Researcher: A lysine on a loop of the target, an SMI1/KNR4 family protein from Pseudomonas, sits against acidic side chains of our antibody Fv.

The target sequence is: MQLPDAYVQMLNSADGFSLQNGVILYSSSELVERNKTLEVDKYASAYLAIGDDSGGRSIMLPLAGKGVYLVDQGSMDSDEFKRIGMSLTDWITDGCVI

The starting Fv is: VH: EVQLQQSGPELVKPGASVKISCKTSGYTFTDYIMYWVKQSLGKSLEWIGGNDPETGATTYKQFFKGKATLTVDKSSSTAYMELRSLTSEDSAVYYCARPQFTPDETEVFWGQGTSVTVSS VL: DIVMTQSQKFMSTSVGDRVSVTCKSSQNVKKYLAWYQQKPGQSPKALIYSASKRFSGVPDHFTGSGSGTDFTLTISNVQSADLAEYFCQQYSSLPLTFGGGTKLEIK

Predicted starting complex, target first:
Amino acid sequence: MQLPDAYVQMLNSADGFSLQNGVILYSSSELVERNKTLEVDKYASAYLAIGDDSGGRSIMLPLAGKGVYLVDQGSMDSDEFKRIGMSLTDWITDGCVI
Amino acid sequence: EVQLQQSGPELVKPGASVKISCKTSGYTFTDYIMYWVKQSLGKSLEWIGGNDPETGATTYKQFFKGKATLTVDKSSSTAYMELRSLTSEDSAVYYCARPQFTPDETEVFWGQGTSVTVSS
Amino acid sequence: DIVMTQSQKFMSTSVGDRVSVTCKSSQNVKKYLAWYQQKPGQSPKALIYSASKRFSGVPDHFTGSGSGTDFTLTISNVQSADLAEYFCQQYSSLPLTFGGGTKLEIK
């Protein structure tokens, strides 16, 4: 699995973390299991789940392009993704606002 | 209006290097990944890799690792691709492109292409 | 790497006809497929994304269909301006890969 470059840079700086607003960004050790459990390659293969909001929604990155997206884990349909950040770097710098 | 303006044609000898520029305008350079594509005469398009101008990070198709080097200059909103150790197989038209395939934004822009001819 | 195959390298048609360009992927790419048009001497132009959705400004006579491994670009009421080569491209996984192209000639 080839990962988005911004995410790889984040993992090298901080390998997973959580925030007070409930956002969890997965560590490199969790990433494969979480994407497998959510069946991302089955439902939204052009994206990677990099975290969740601790409330049943996944935080997604596109493999081809930029942006940070939020989706209900029950649907996992890329047509229903809501953009919550312009880039991973901007979104993290802005405090991972959902 | 989005524009991707590439540097002019290159005629070079085997073993040389070239550096192709892709100057952008009409959008925020750091908001999108710049992709590079090779098109040899009579052949399909071949993705070389991508460069994120925000972070400087690059992704390469395996075949092009060691052949191509992707860089950016944020201050001039310009992306670059350097091709090294050129052979006749590197003769092609090279494109920069800015695709975005997401539900909220669906646009693809291409540069006009830069012809590289490697001849002895 | 996902191999994209366009079995027809050349197609010949007449103005007003309906033509279908096919594309097959070596793996399931779901709906993550784009179509490009490249006219002689020009850079590619994006037509279709998500297998069936037109990019802004693309005429209605271009229609994309299919999912999974089998995809079709249909050009209805072919016009002389549709003389071009057409490529499919998957974006389900990296590396991004293109089909071999189909050149549409107009009699």

How should I read what follows?

Modeller: All structures and binding effects here are computed, and none is measured. H: and L: mark the heavy and light chains, each numbered sequentially, and unprefixed residues, like that lysine, Lys66, belong to the target. Each candidate is compared with the baseline, the best design so far.

Researcher: What happens with H:Glu54 to His in CDR-H2, plus L:Tyr32 to Ile in CDR-L1?

Modeller: That is a large predicted loss. In the baseline, H:Glu54 forms a salt bridge with Lys66 and a hydrogen bond with Ser87, while L:Tyr32 lies against Ala44, Ser45 and Ala46 and hydrogen-bonds to Ser78. The candidate cannot be placed reliably on the target. Losing either the negative charge or the aromatic ring and its hydroxyl could be responsible.

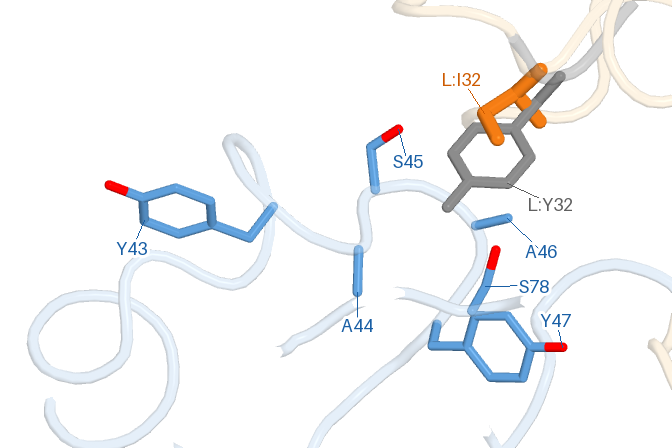
L:Tyr32 to Ile near Ala44, Ser45, Ala46 and Ser78, with the old side chain gray, the new one orange and the target's residues blue. The close-ups each come from a single predicted structure, whose polar contacts are dashed; only those that persist from model to model count as bonds in the text.

Researcher: And H:Asp52 to Asn in CDR-H2, with L:Ser92 to Thr in CDR-L3?

Modeller: The pair is expected to hurt. H:Asp52 also makes a salt bridge with Lys66, and L:Ser92 hydrogen-bonds to Ser45. Asparagine removes the charge and threonine adds a methyl group, but the binding arrangement is too uncertain to show which matters.

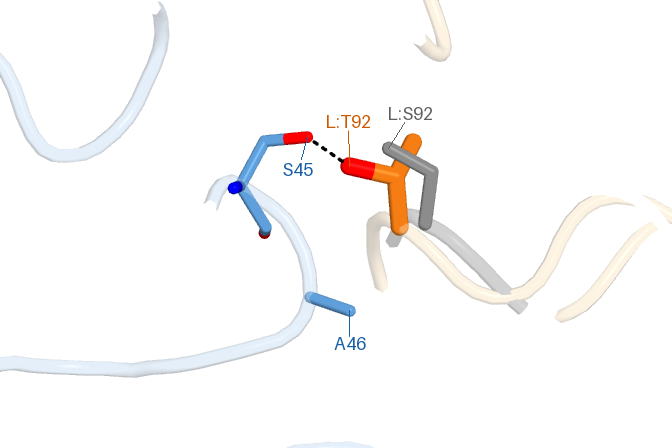
L:Ser92 to Thr, beside Ser45 and Ala46.

Researcher: What about H:Pro103 to Arg, in CDR-H3?

Modeller: The modelled interface deteriorates sharply. The proline only grazes Tyr47, Tyr69, Ser78 and Phe81, yet with arginine no dependable complex emerges. A long, charged side chain may not fit this largely aromatic patch, or the loop may need proline's rigidity.

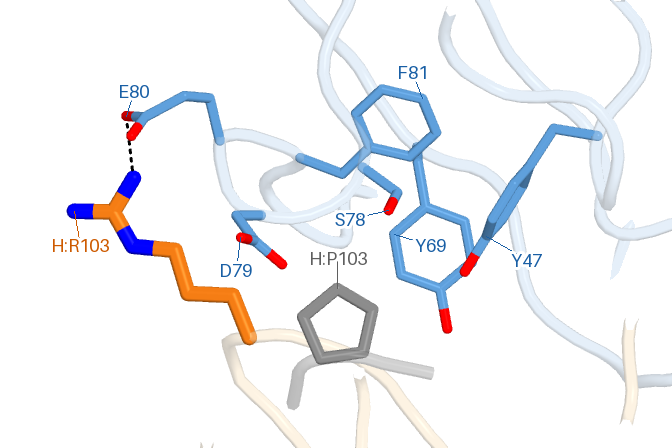
H:Pro103 to Arg, among Tyr47, Tyr69, Ser78 and Phe81.

Researcher: How does H:Thr59 to Tyr, in CDR-H2, fare?

Modeller: It is a predicted gain and becomes the baseline. Threonine hydrogen-bonds to Asp5 through its backbone and side chain, whereas tyrosine rests against Gln2. The broad ring may cover the target's N-terminal segment well enough to offset those bonds.

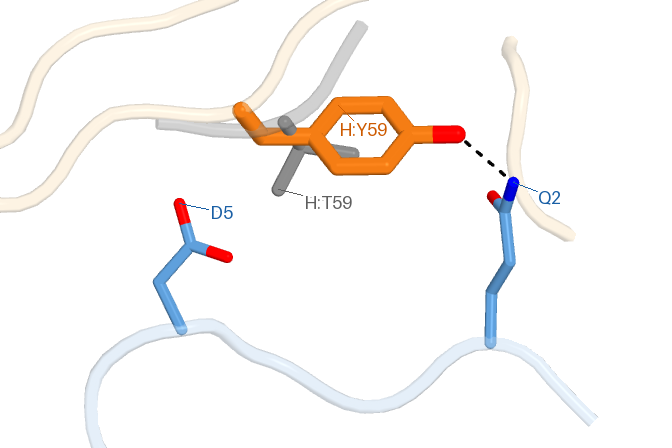
H:Thr59 to Tyr, with Gln2 and Asp5.

Researcher: What comes of H:Glu54 to Asp, with L:Leu94 to Trp in CDR-L3?

Modeller: This is expected to be a much weaker binder. Aspartate keeps the charge but is shorter, so it may struggle to reach Lys66 and Ser87. Tryptophan may be too bulky where leucine meets Gln2 and Leu63. Both explanations are guesses, since the complex is poorly defined.

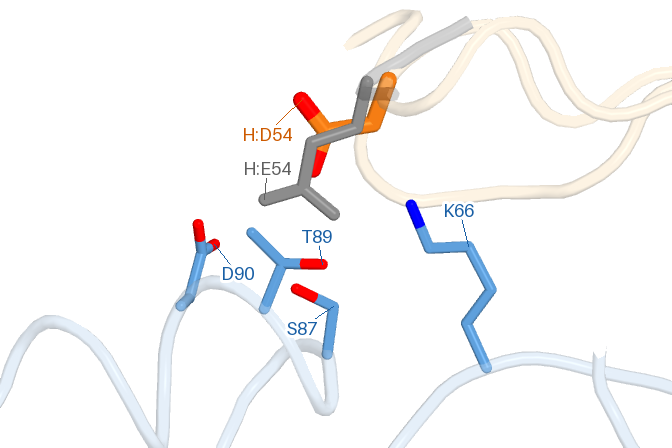
H:Glu54 to Asp, near Lys66, Ser87, Thr89 and Asp90.

Researcher: And L:Lys30 to Asn, in CDR-L1?

Modeller: The modelled interface improves, so the asparagine is carried forward. The lysine hydrogen-bonds to the backbone of Asp41 while lying against Lys42. Asparagine bonds to the backbone of Lys42 instead. A short, neutral amide plausibly suits this spot because it still engages the main chain without putting like charges together.

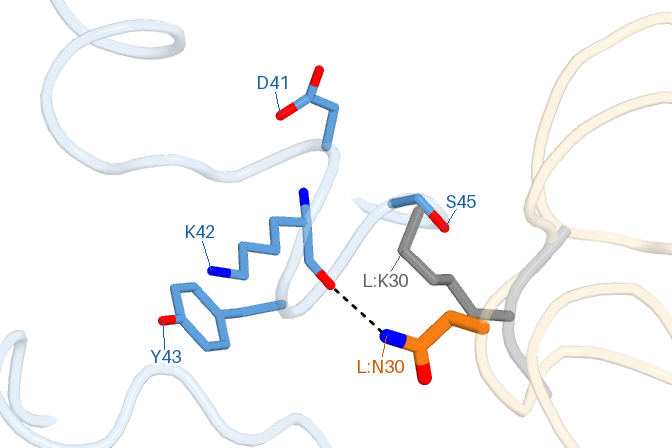
L:Lys30 to Asn, alongside Asp41, Lys42 and Tyr43.

Researcher: What about H:Ile33 to Thr in CDR-H1, with L:Phe55 to Ile in CDR-L2?

Modeller: The prediction is essentially unchanged, and neither is kept. H:Ile33 sits against Gly65 and Lys66, while the smaller threonine only brushes Lys66. L:55 has no persistent target contact with either side chain. The isoleucine's packing seems dispensable, unless the substitutions offset each other.

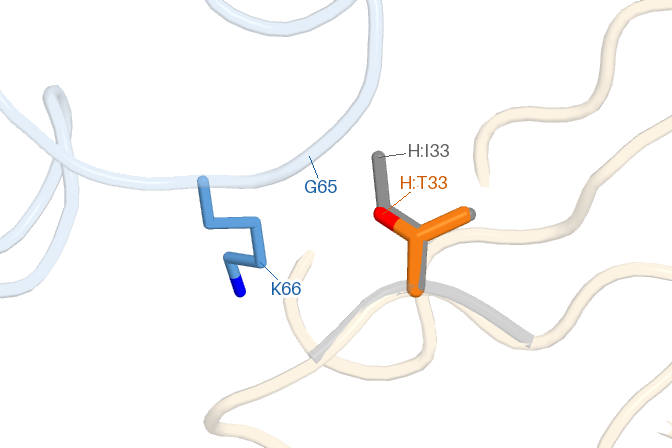
H:Ile33 to Thr, next to Gly65 and Lys66.

Researcher: What does L:Ser92 to Leu do?

Modeller: It is expected to hurt badly. Leucine trades the hydrogen bond to Ser45 for packing against Ser45 and Ala46. Elsewhere, H:Tyr35 and H:Gln100 gain hydrogen bonds, but H:Tyr59 leaves Pro4 and Asp5, and H:Thr102 leaves Pro62. Such distant changes suggest that the extra bulk shifts the whole Fv.

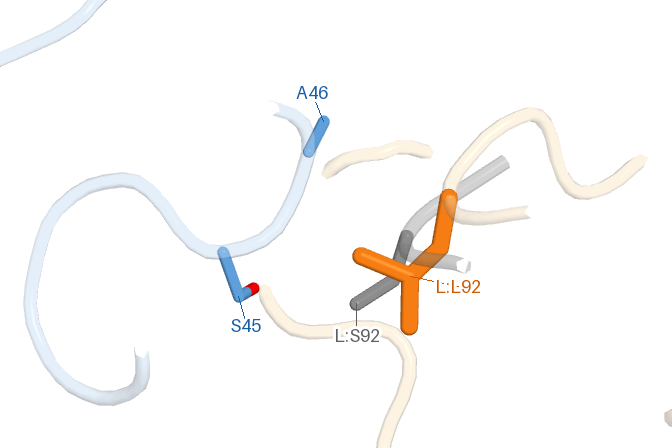
L:Ser92 to Leu, beside Ser45 and Ala46.

Researcher: How about H:Glu54 to Gln, with H:Asp104 to Tyr in CDR-H3?

Modeller: Together they give a large predicted loss. Glutamine hydrogen-bonds to Lys66, Ser87 and Asp90 and removes a like-charge clash with Asp90, but gives up the salt bridge. At H:104, tyrosine lies along Lys82 and Arg83 and bonds to the Arg83 backbone, sacrificing aspartate's salt bridge to Arg83 and hydrogen bond to Tyr69. Neutral contacts apparently cannot replace the charge pairs, though the cost of each is unknown.

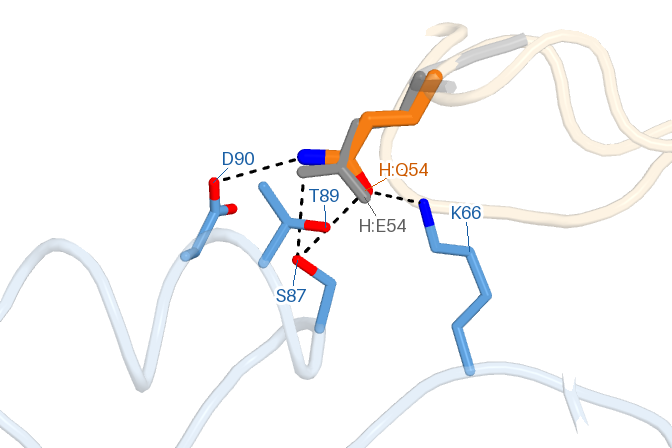
H:Glu54 to Gln, near Lys66, Ser87 and Asp90.

Researcher: And H:Ile33 to Thr, this time with H:Pro99 to Met in CDR-H3?

Modeller: This is expected to be a stronger binder, and both substitutions enter the baseline. Threonine again gives up close packing for a light touch on Lys66. Methionine just reaches Gly65, where proline has no lasting contact. These contacts do not explain the gain. A change in the shape of CDR-H3 might, but methionine is not assessed alone.

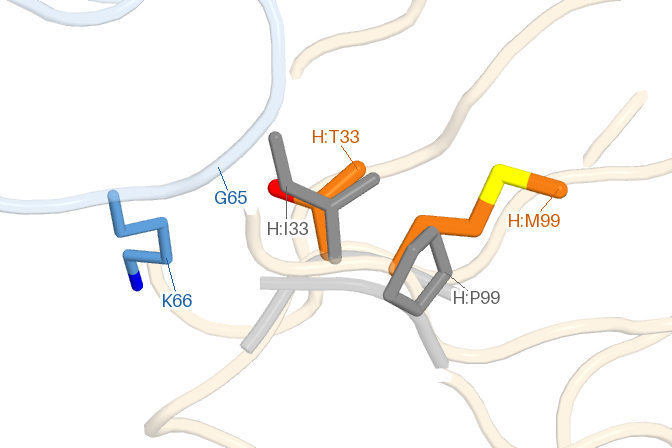
H:Ile33 to Thr and H:Pro99 to Met, near Gly65 and Lys66.

Researcher: What happens with H:Pro103 to Trp?

Modeller: The modelled interface deteriorates. Proline now nestles against Tyr69 and Ser78. Tryptophan contacts Asp79 and Phe81 instead, with hydrogen bonds to Tyr47 and the Asp79 backbone. Meanwhile L:Lys31 loses its salt bridge to Asp77, and L:Tyr32 loses its hold on Tyr47 and Ser78. As with arginine, size may be the problem, here apparently at the light chain's expense.

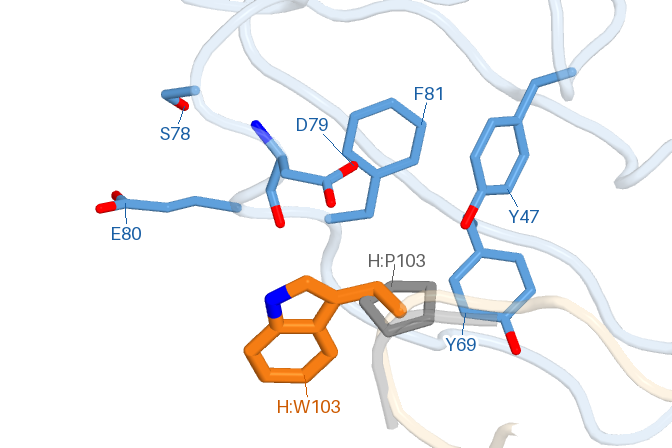
H:Pro103 to Trp, among Tyr47, Tyr69, Ser78, Asp79 and Phe81.

Researcher: What about H:Thr30 to Gly in CDR-H1, with L:Tyr32 to His?

Modeller: That combination is a predicted loss. Glycine preserves the backbone hydrogen bond from H:30 to Lys66. Histidine stays against Ser45 and Ala46 and bonds to the Ala46 backbone, but lacks tyrosine's contacts with Ala44, Tyr47 and Ser78. The smaller ring is the likelier cause, although glycine could also loosen its loop.

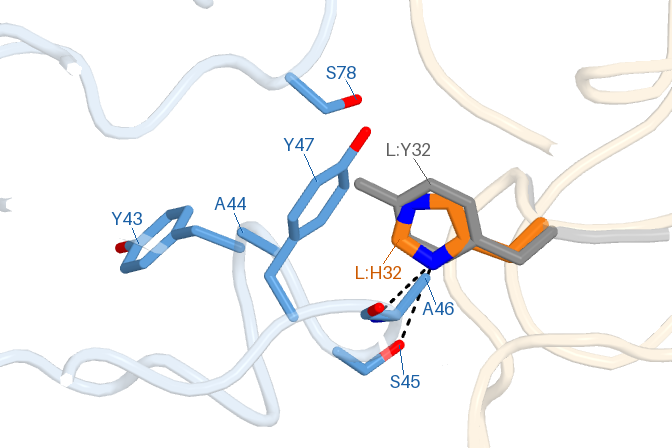
L:Tyr32 to His, with Ala44, Ser45, Ala46, Tyr47 and Ser78.

Researcher: And H:Tyr59 to Thr, together with L:Val29 to Asn in CDR-L1?

Modeller: They are expected to help, and both are carried forward. Tyrosine, which rests on Asp5 in this baseline, gives way to a threonine against Gln2. Nearby, H:Thr55 gains a hydrogen bond to Gln9, H:Ala57 meets Gln9, and the H:Tyr60 backbone bonds to Gln2. L:29 only skims Ser45 either way, and L:Ser92 loses its bond to Ser45. CDR-H2 seems to settle better, but neither substitution can take the credit alone. Given tyrosine's earlier predicted gain, the preference at H:59 may depend on context.

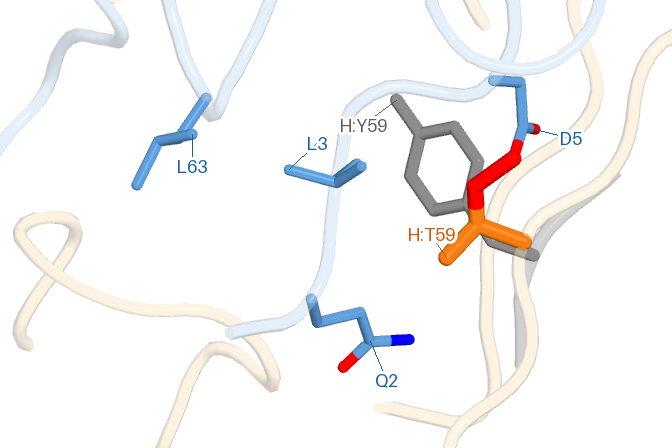
H:Tyr59 to Thr, near Gln2, Leu3, Asp5 and Leu63.

Researcher: What does H:Asp52 to Gly do?

Modeller: The predicted loss is large. The salt bridge and packing with Lys66 vanish, leaving faint contact with Asp5. H:Glu54 also loses its bond to Ser87, and H:Phe101 comes away from Ala64. This lone substitution suggests that the aspartate both pairs with Lys66 and holds neighbouring contacts in register.

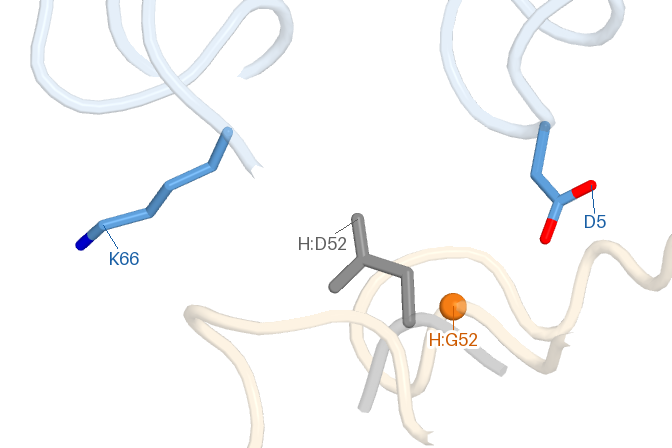
H:Asp52 to Gly, with Asp5 and Lys66.

Researcher: How does L:Asn30 to Trp compare?

Modeller: It is expected to be a weaker binder. Asparagine now hydrogen-bonds to the backbones of Lys42 and Tyr43. Tryptophan makes only glancing contact with those residues and Ser45, and L:Tyr32 loses Tyr47. The exposed main chain seems better served by a compact polar partner than by a big ring.

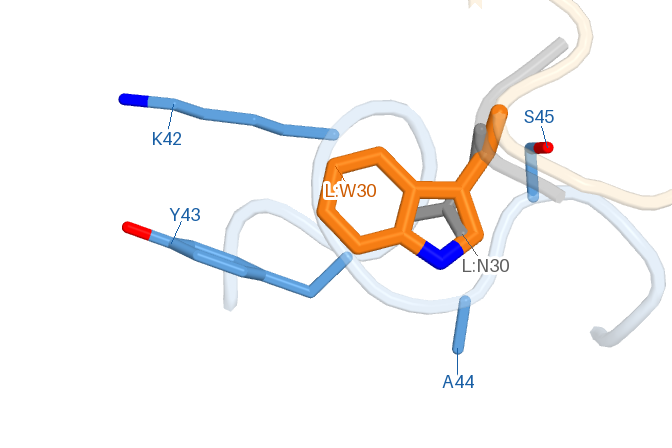
L:Asn30 to Trp, alongside Lys42, Tyr43 and Ser45.

Researcher: What about L:Ser92 to Leu, combined with L:Leu94 to Glu?

Modeller: The pair is expected to hurt. At L:92, serine's contact with Ser45 extends to Ala46 with leucine. At L:94, glutamate leaves Gln2 and Leu63 for Ala64. The heavy chain loses its contacts with Gln9 and the H:Tyr60 bond to Gln2, and H:Asp31 approaches the like-charged Asp90. Bulk at L:92 may again shift the Fv, while a charge at L:94 probably suits Leu63 poorly.

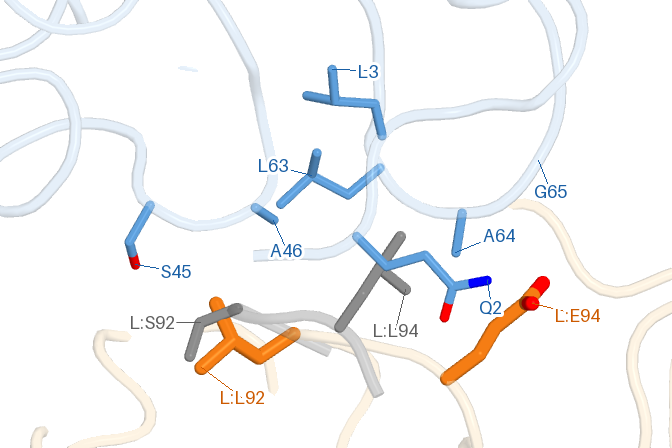
L:Ser92 to Leu and L:Leu94 to Glu, with Gln2, Ser45, Ala46, Leu63 and Ala64.

Researcher: And L:Ser93 to Gly with L:Leu96 to Met, both in CDR-L3?

Modeller: The modelled interface is about as good as before, so the baseline stands. L:93 remains at the fringe of Leu63, and methionine covers Ala64 as leucine does. Similar hydrophobic side chains appear to serve equally there.

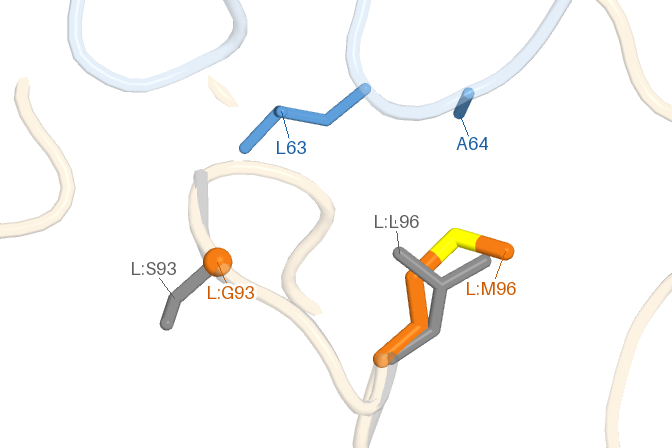
L:Leu96 to Met and L:Ser93 to Gly, near Leu63 and Ala64.

Researcher: Which design comes out best overall?

Modeller: The one carrying H:Thr33, H:Met99, L:Asn29 and L:Asn30, with H:59 back at its original threonine. It is expected to be a much stronger binder than the start, and its interface is predicted with confidence.

Its sequence is: VH: EVQLQQSGPELVKPGASVKISCKTSGYTFTDYTMYWVKQSLGKSLEWIGGNDPETGATTYKQFFKGKATLTVDKSSSTAYMELRSLTSEDSAVYYCARMQFTPDETEVFWGQGTSVTVSS VL: DIVMTQSQKFMSTSVGDRVSVTCKSSQNNNKYLAWYQQKPGQSPKALIYSASKRFSGVPDHFTGSGSGTDFTLTISNVQSADLAEYFCQQYSSLPLTFGGGTKLEIK

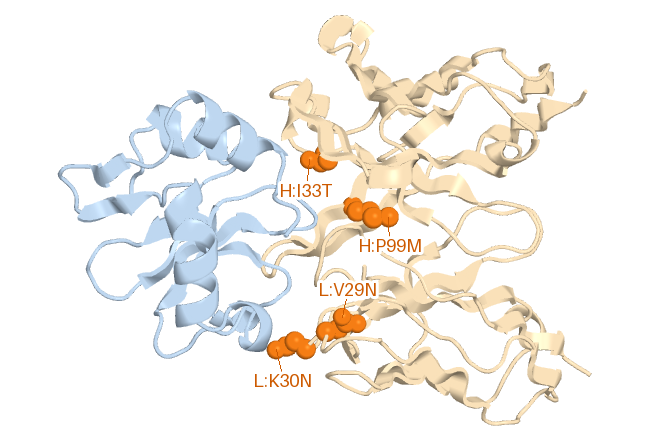
The whole final complex, with the target pale blue, the binder pale orange and side chains that differ from the start as orange spheres.

Researcher: So what does this target want from a binder?

Modeller: The predictions favor acidic side chains facing its basic residues: H:Asp52 and H:Glu54 at Lys66, and H:Asp104 and H:Glu105 at Arg83. The support is firmest for H:Asp52, since H:54 and H:104 change only alongside other positions and H:105 never changes. In the other direction, L:Lys31 pairs with Asp77 and Asp79, and L:Lys53 with Asp79, though neither is varied.

They also favor a compact amide at L:30 for the Lys42 and Tyr43 backbone, proline at H:103 against the aromatic patch, and a small serine at L:92. More tentatively, they favor tyrosine at L:32, spanning Ala44 to Tyr47 and reaching Ser78, and medium-sized hydrophobic side chains at L:94 and L:96 by Leu63 and Ala64.

They argue against removing the acidic charges and against adding bulk at H:103, L:30 or L:92, where a larger side chain can make new local contacts yet cost others across the modelled interface.